# Side-chain replacements in a minibinder against ribosomal protein uS11

The target is uS11, a protein of the small ribosomal subunit of Saccharolobus solfataricus. The site is one face of its β-sheet, together with neighbouring loops and helical residues, and it mixes nonpolar side chains with polar and basic ones.

Target sequence: MSSRREIRWGIAHIYASQNNTLLTISDLTGAEIISRASGGMVVKADREKSSPYAAMLAANKAASDALEKGIMALHIKVRAPGGYGSKTPGPGAQPAIRALARAGFIIGRIEDVTPIPHDTIRRPGGRRGRRV

Starting binder, 94 residues: SVEELYRGFGKLDPEDAKSFLREIRSDLEYYEKRGKEEAARDYRVEFLTVLALIKGADKDPVLRKILREFDENPNVSIKELKEGIDRVIERLSQ

Predicted structure:
Amino acid sequence: MSSRREIRWGIAHIYASQNNTLLTISDLTGAEIISRASGGMVVKADREKSSPYAAMLAANKAASDALEKGIMALHIKVRAPGGYGSKTPGPGAQPAIRALARAGFIIGRIEDVTPIPHDTIRRPGGRRGRRV
Amino acid sequence: SVEELYRGFGKLDPEDAKSFLREIRSDLEYYEKRGKEEAARDYRVEFLTVLALIKGADKDPVLRKILREFDENPNVSIKELKEGIDRVIERLSQ
Repeated sequence: MSSRREIRWGIAHIYASQNNTLLTISDLTGAEIISRASGGMVVKADREKSSPYAAMLAANKAASDALEKGIMALHIKVRAPGGYGSKTPGPGAQPAIRALARAGFIIGRIEDVTPIPHDTIRRPGGRRGRRV
Repeated sequence: SVEELYRGFGKLDPEDAKSFLREIRSDLEYYEKRGKEEAARDYRVEFLTVLALIKGADKDPVLRKILREFDENPNVSIKELKEGIDRVIERLSQ
């Protein structure tokens, strides 16, 4: 006899580089993947940059699949390439987030999880000795 | 055109897949050096997604085996995930 208005949450993982947008919706633990789509696979055309329109369509596809499987709310993890690449999410990130919200999901946390390289140069002196 | 955009949905050419996998691998090395094994959980999701979206992966027994192996093990280490990524990249380079 419990309260039954159960909201099923998932996590939307958005990888957005300048060339591609990858969208995955998983359960809360990340163990089970519920739907997937990519907007950066425009085979033809020139692919100098990810199209915001392609990202929107990819998000609509992934959203449709997740809604059919009963997901009602999403936390969002956004990632840029990181490392020596861009630390700012590419042009597909905003259209994808907006498309998920317009598809009717309740949007929870939105978190940037881009790894940031730490380039630390230690020196020394270090080895002194050797040369002079 | 719109039809060309739809053709790109949901599938990756092998070269695009390798590019994604190399970026994932680099991120895993960043976290591995800092002892952040928990990152493997999120990157497993990305790895499986790329692998499932490779054109022809559903008909490639090597790729299907790798996908199943990692789909069935949500607690992989960063080392195991990097090794899986390398296996996929090698397969796609043949």

All structures and binding effects described here are computed, not measured. Each step makes one or more replacements in the template, meaning the best design so far, and is compared with it.

## Step 1: Glu23→Ile + Arg34→Ser

Relative to the template, Glu23→Ile + Arg34→Ser leaves the predicted association with the target about the same. Both replacements remove a charge from the binder's second helix. Neither design can be placed reliably on the target, so contacts offer no explanation. The starting design remains the template.

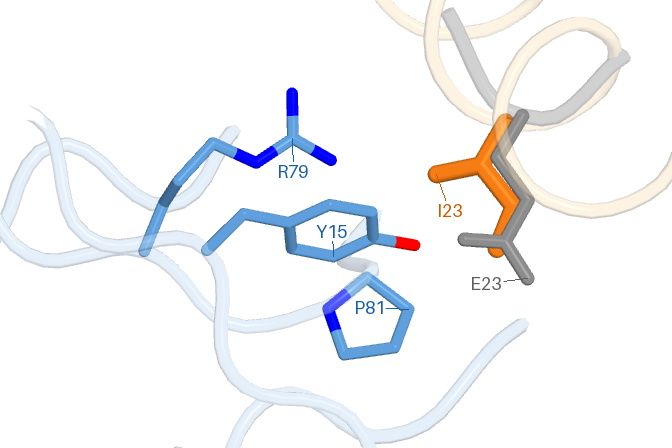
Glu23→Ile with target Tyr15, Arg79 and Pro81, showing the old side chain in gray, the new one in orange and target residues in blue. These views use one predicted model apiece and draw its polar contacts as dashes; the text follows the consensus of the predictions, so the two can differ.

## Step 2: Val45→Leu

Introducing Val45→Leu into the binder leaves its predicted affinity essentially unchanged. A nonpolar side chain in the third helix grows by one carbon, but the binder's placement stays uncertain. The replacement is not adopted at this step.

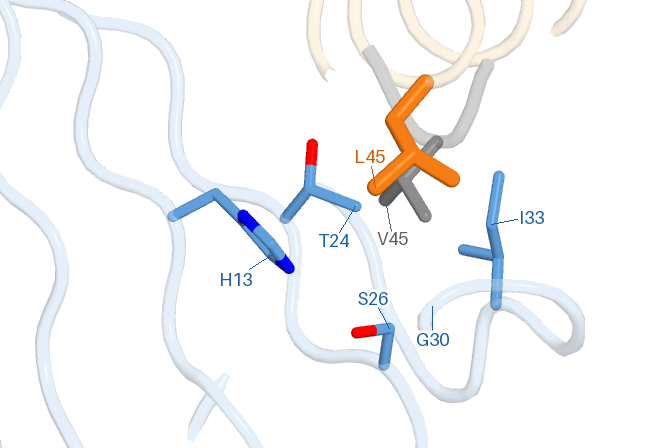
Val45→Leu with target His13, Thr24, Ser26, Gly30 and Ile33.

## Step 3: Phe9→Trp + Arg44→Glu

The Phe9→Trp + Arg44→Glu variant is predicted to bind less strongly than the template. It has a larger aromatic ring in the loop after the first helix and a reversed charge in the third helix. Without a dependable model of either complex, the loss cannot be traced to a contact. Both replacements are dropped.

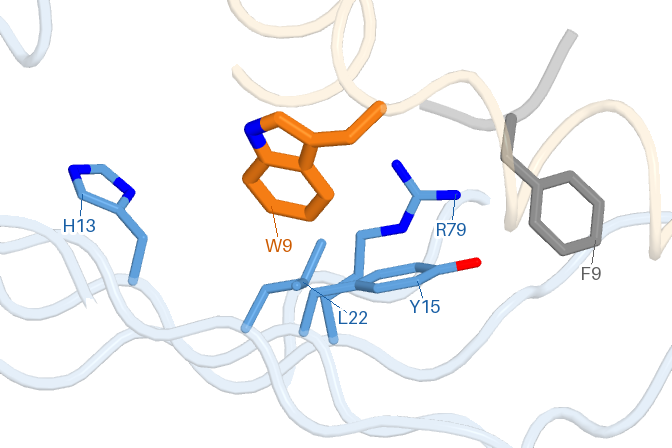
Phe9→Trp, with the old binder laid onto the new pose, beside target His13, Tyr15, Leu22 and Arg79.

## Step 4: Lys11→Asp + Glu23→Asp

After Lys11→Asp + Glu23→Asp, predicted binding to the target improves. The binder, previously hard to place, now takes a defined position. Its Asp23, in the second helix, hydrogen-bonds to target Tyr15, while its loop residue Asp11 only grazes target Met41 and Lys44.

Trading a positive charge for a negative one may suit this basic target, and the shorter acid may fit better beside the tyrosine, but the two effects cannot be separated. Both replacements enter the template.

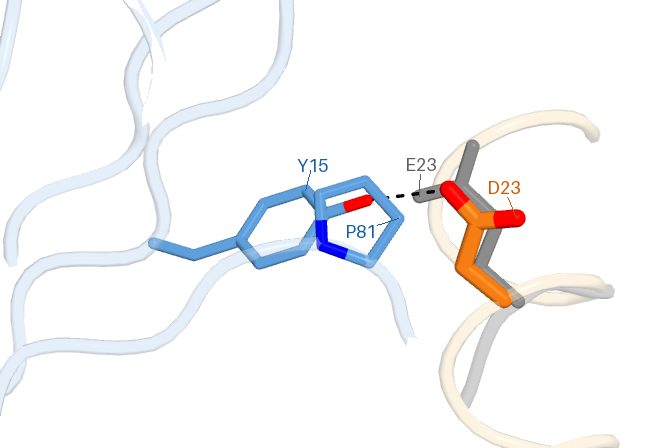
Glu23→Asp with target Tyr15 and Pro81.

## Step 5: Ile24→Phe

Ile24→Phe is a predicted gain for binding. In the binder's second helix, isoleucine makes only glancing contact with target Arg79, whereas phenylalanine rests against target Tyr15. Binder Glu46 also comes into contact with that tyrosine, and binder Asp23 loses its hydrogen bond to it. The added packing around the aromatic ring probably outweighs the lost bond. Phe24 is carried forward.

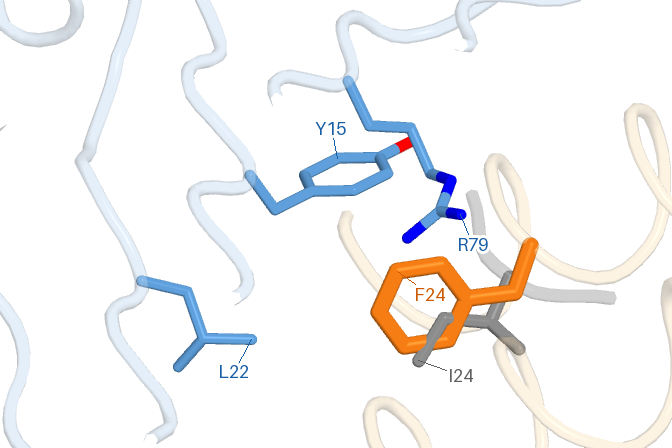
Ile24→Phe with target Tyr15, Leu22 and Arg79.

## Step 6: Lys33→Arg + Glu46→Leu

With Lys33→Arg + Glu46→Leu, modelled binding improves greatly over the template. In the binder's third helix, Glu46 lies against target Tyr15 and forms a salt bridge with target Arg79; Leu46 gives up the bridge and packs against both. In the second helix, Lys33 brushes target Ile121, and Arg33 has no lasting contact. Meanwhile binder Asp42 meets target His13, and binder Val45 exchanges that histidine for target Ser26.

The contacts suggest that a nonpolar side chain suits position 46 better than a carboxylate, which is costly to shield from water, although no variant isolates this replacement. Both join the template.

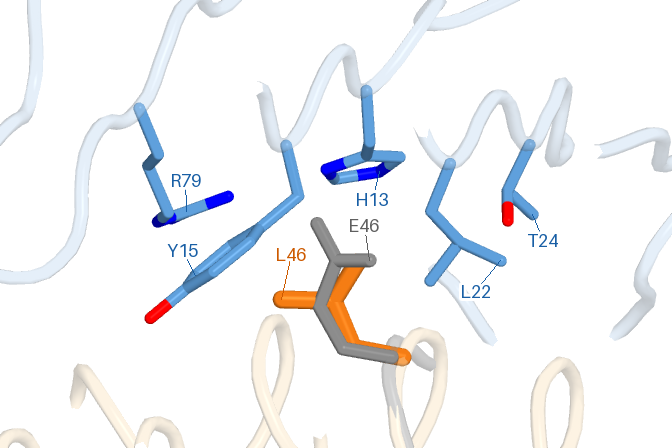
Glu46→Leu with target His13, Tyr15, Leu22, Thr24 and Arg79.

## Step 7: Arg7→Lys + Leu53→Asp

Relative to the template, Arg7→Lys + Leu53→Asp weakens the predicted association. In the binder's loop, Arg7 has a backbone hydrogen bond with target Arg36, while Lys7 has no persistent partner. In the third helix, Leu53 sits against target Arg36, Ala37 and Met41; Asp53 instead forms a salt bridge with target Arg36 and a hydrogen bond with target Ser38.

The new polar contacts may not repay the lost packing, though the loop replacement could also be responsible. Neither is kept.

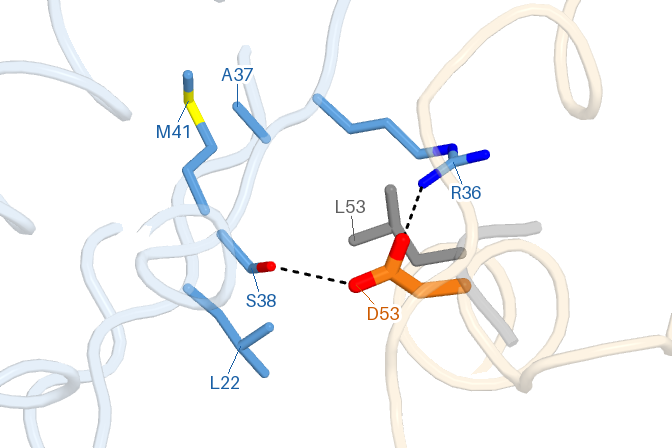
Leu53→Asp with target Leu22, Arg36, Ala37, Ser38 and Met41.

## Step 8: Asp27→Glu

Introducing Asp27→Glu decreases the binder's computed affinity. Asp27, in the second helix, hydrogen-bonds to target Tyr15 and the backbone of target Gly82, and touches target Pro115. Glutamate keeps all of these, so the local contacts do not readily explain the loss. Its extra length may nudge the binder aside, since binder Asp23 loses contact with target Tyr15 and binder Phe9 with target Met41. The template keeps Asp27.

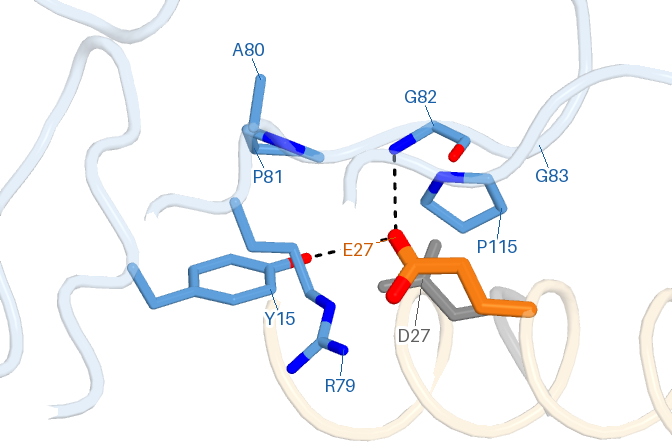
Asp27→Glu with target residues including Tyr15, Pro81, Gly82 and Pro115.

## Step 9: Asp27→Asn

The Asp27→Asn variant is expected to bind less strongly than the template. Asparagine still touches target Pro115, but the hydrogen bonds to target Tyr15 and Gly82 give way to one with the backbone of target Pro81. The amide is similar in size to the acid, but is neutral and has a donor in place of an acceptor oxygen. Taken with the glutamate result, this suggests that the position needs both short reach and a carboxylate. Asp27 stays.

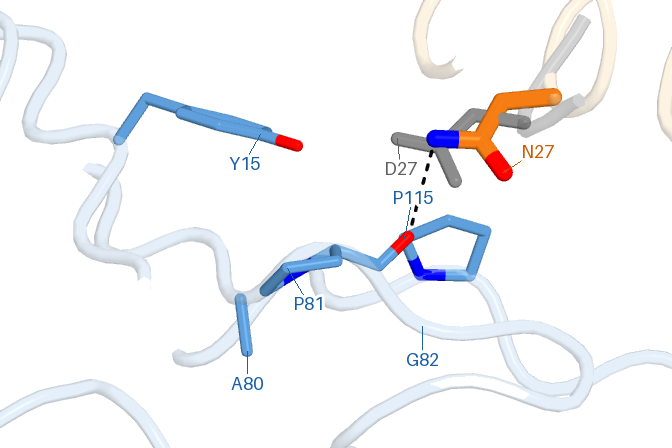
Asp27→Asn with target Tyr15, Ala80, Pro81, Gly82 and Pro115.

## Step 10: Arg7→Lys + Leu48→Met

After Arg7→Lys + Leu48→Met, predicted binding is reduced. Binder Lys7 only skims target Arg36, without the backbone hydrogen bond seen with Arg7. Met48, in the third helix, contacts target Ile33 as leucine does, while binder Phe20 loses its contacts with target Asn20 and Leu22. The loop replacement is shared with step 7 and is a plausible contributor, but it is not tested alone. The template is unchanged.

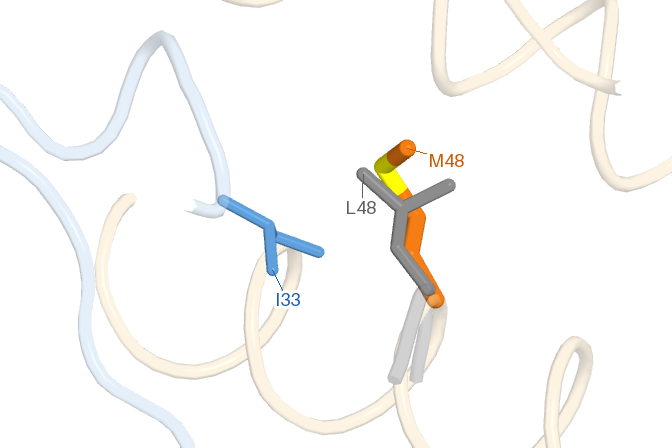
Leu48→Met with target Ile33.

## Step 11: Asp23→Tyr + Thr49→Met

Asp23→Tyr + Thr49→Met is a large predicted loss for binding. Binder Tyr23 lies against target Tyr15 and Pro81, as the aspartate does. Thr49, in the third helix, contacts target Leu22, Thr24 and Arg36 and hydrogen-bonds to that threonine. Met49 keeps the packing and reaches target Ala37, but lacks the hydroxyl and its bond. Binder Leu5 also loses a backbone hydrogen bond with target Arg36.

Both new side chains are bulkier, and either could disturb a close fit against the sheet. Neither is retained.

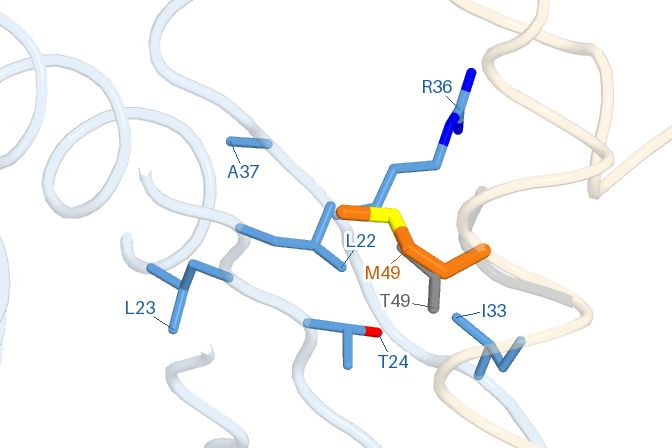
Thr49→Met with target residues including Leu22, Thr24, Arg36 and Ala37.

## Step 12: Val45→Leu

With Val45→Leu, modelled binding improves relative to the template. Both side chains contact target Ser26, Gly30 and Ile33 from the third helix, but leucine reaches target His13 in place of Thr24. Farther away, binder Phe9 gains a backbone-to-backbone hydrogen bond with target Ser38 and a contact with target Leu57.

The same replacement makes little difference in step 2, so the longer side chain probably helps only once the surrounding interface holds it in place. Leu45 enters the template.

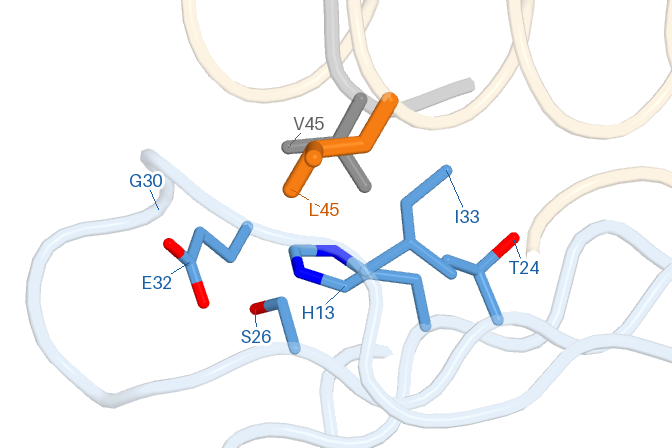
Val45→Leu with target His13, Thr24, Ser26, Gly30, Glu32 and Ile33.

## Step 13: Asp27→Glu + Asp42→Tyr

Relative to the template, Asp27→Glu + Asp42→Tyr greatly weakens the predicted association. The variant can no longer be positioned reliably. In the template, Asp27 bonds to target Tyr15 and Gly82, while Asp42, in the third helix, touches target His13 and forms salt bridges with target Lys77 and Arg79.

Tyrosine cannot pair with those charges, which plausibly compounds the penalty seen for Asp27→Glu alone in step 8. Both replacements are discarded.

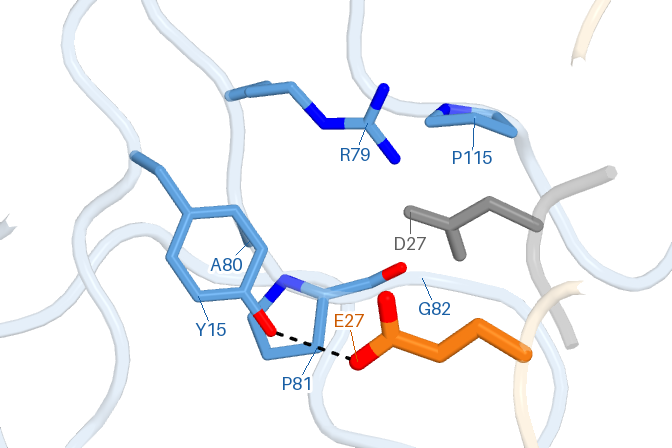
Asp27→Glu with target residues including Tyr15, Arg79, Gly82 and Pro115.

## Step 14: Arg41→Gln

Introducing Arg41→Gln lowers the binder's predicted affinity. From the third helix, both residues hydrogen-bond to the backbone of target Thr29 and lie against target Gly30, so local contacts do not explain the result. The cause may be indirect: binder Glu4 and Phe9 lose backbone hydrogen bonds with target Arg36 and Ser38, respectively, although new salt bridges appear. Arg41 stays.

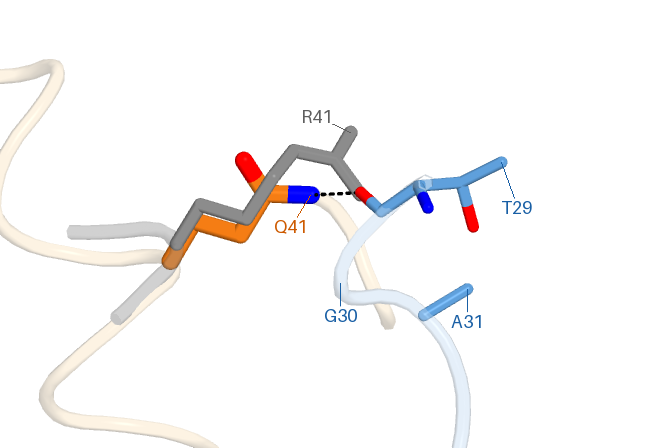
Arg41→Gln with target Thr29, Gly30 and Ala31.

## The resulting design

The best design is the template from step 12, carrying Lys11→Asp + Glu23→Asp + Ile24→Phe + Lys33→Arg + Val45→Leu + Glu46→Leu. It is predicted to bind far better than the start, and its interface is modelled with confidence.

Final sequence: SVEELYRGFGDLDPEDAKSFLRDFRSDLEYYERRGKEEAARDYRLLFLTVLALIKGADKDPVLRKILREFDENPNVSIKELKEGIDRVIERLSQ

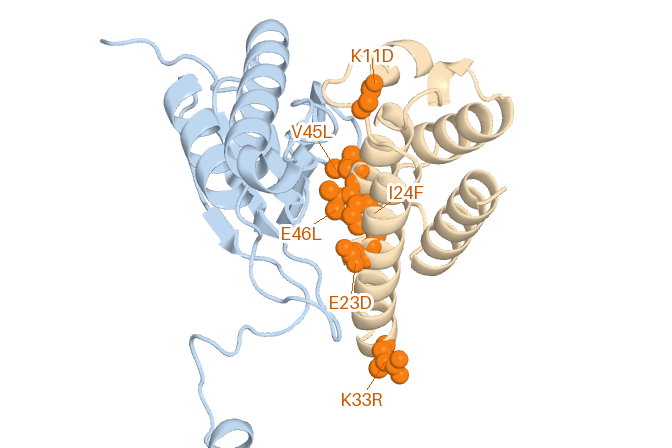
The whole final complex, with the target in pale blue, the binder in pale orange and side chains that differ from the start as orange spheres.

## What this target wants from a binder

The predictions favor aromatic and aliphatic packing around target Tyr15 and Leu22, supplied by binder Phe20, Phe24, Leu46 and Val50. Binder Leu45 and Leu48 extend this surface to target Ile33, and binder Leu53 to target Ala37. The binder's loop around Phe9 adds backbone hydrogen bonds with target Arg36 and Ser38.

Beside this packing, the predictions favor short polar side chains on the binder: Asp23 by target Tyr15 and Pro81, Asp27 for target Tyr15 and Gly82, Asp42 for target Lys77 and Arg79, and Thr49 for target Thr24.

They disfavor lengthening or neutralizing binder Asp27, and replacing binder Arg41 with glutamine. Paired replacements also argue, less directly, against acids at binder positions 46 and 53, bulky residues at 23, 42 and 49, and lysine at 7. Although the target is rich in basic residues, an added salt bridge does not by itself signal better predicted binding.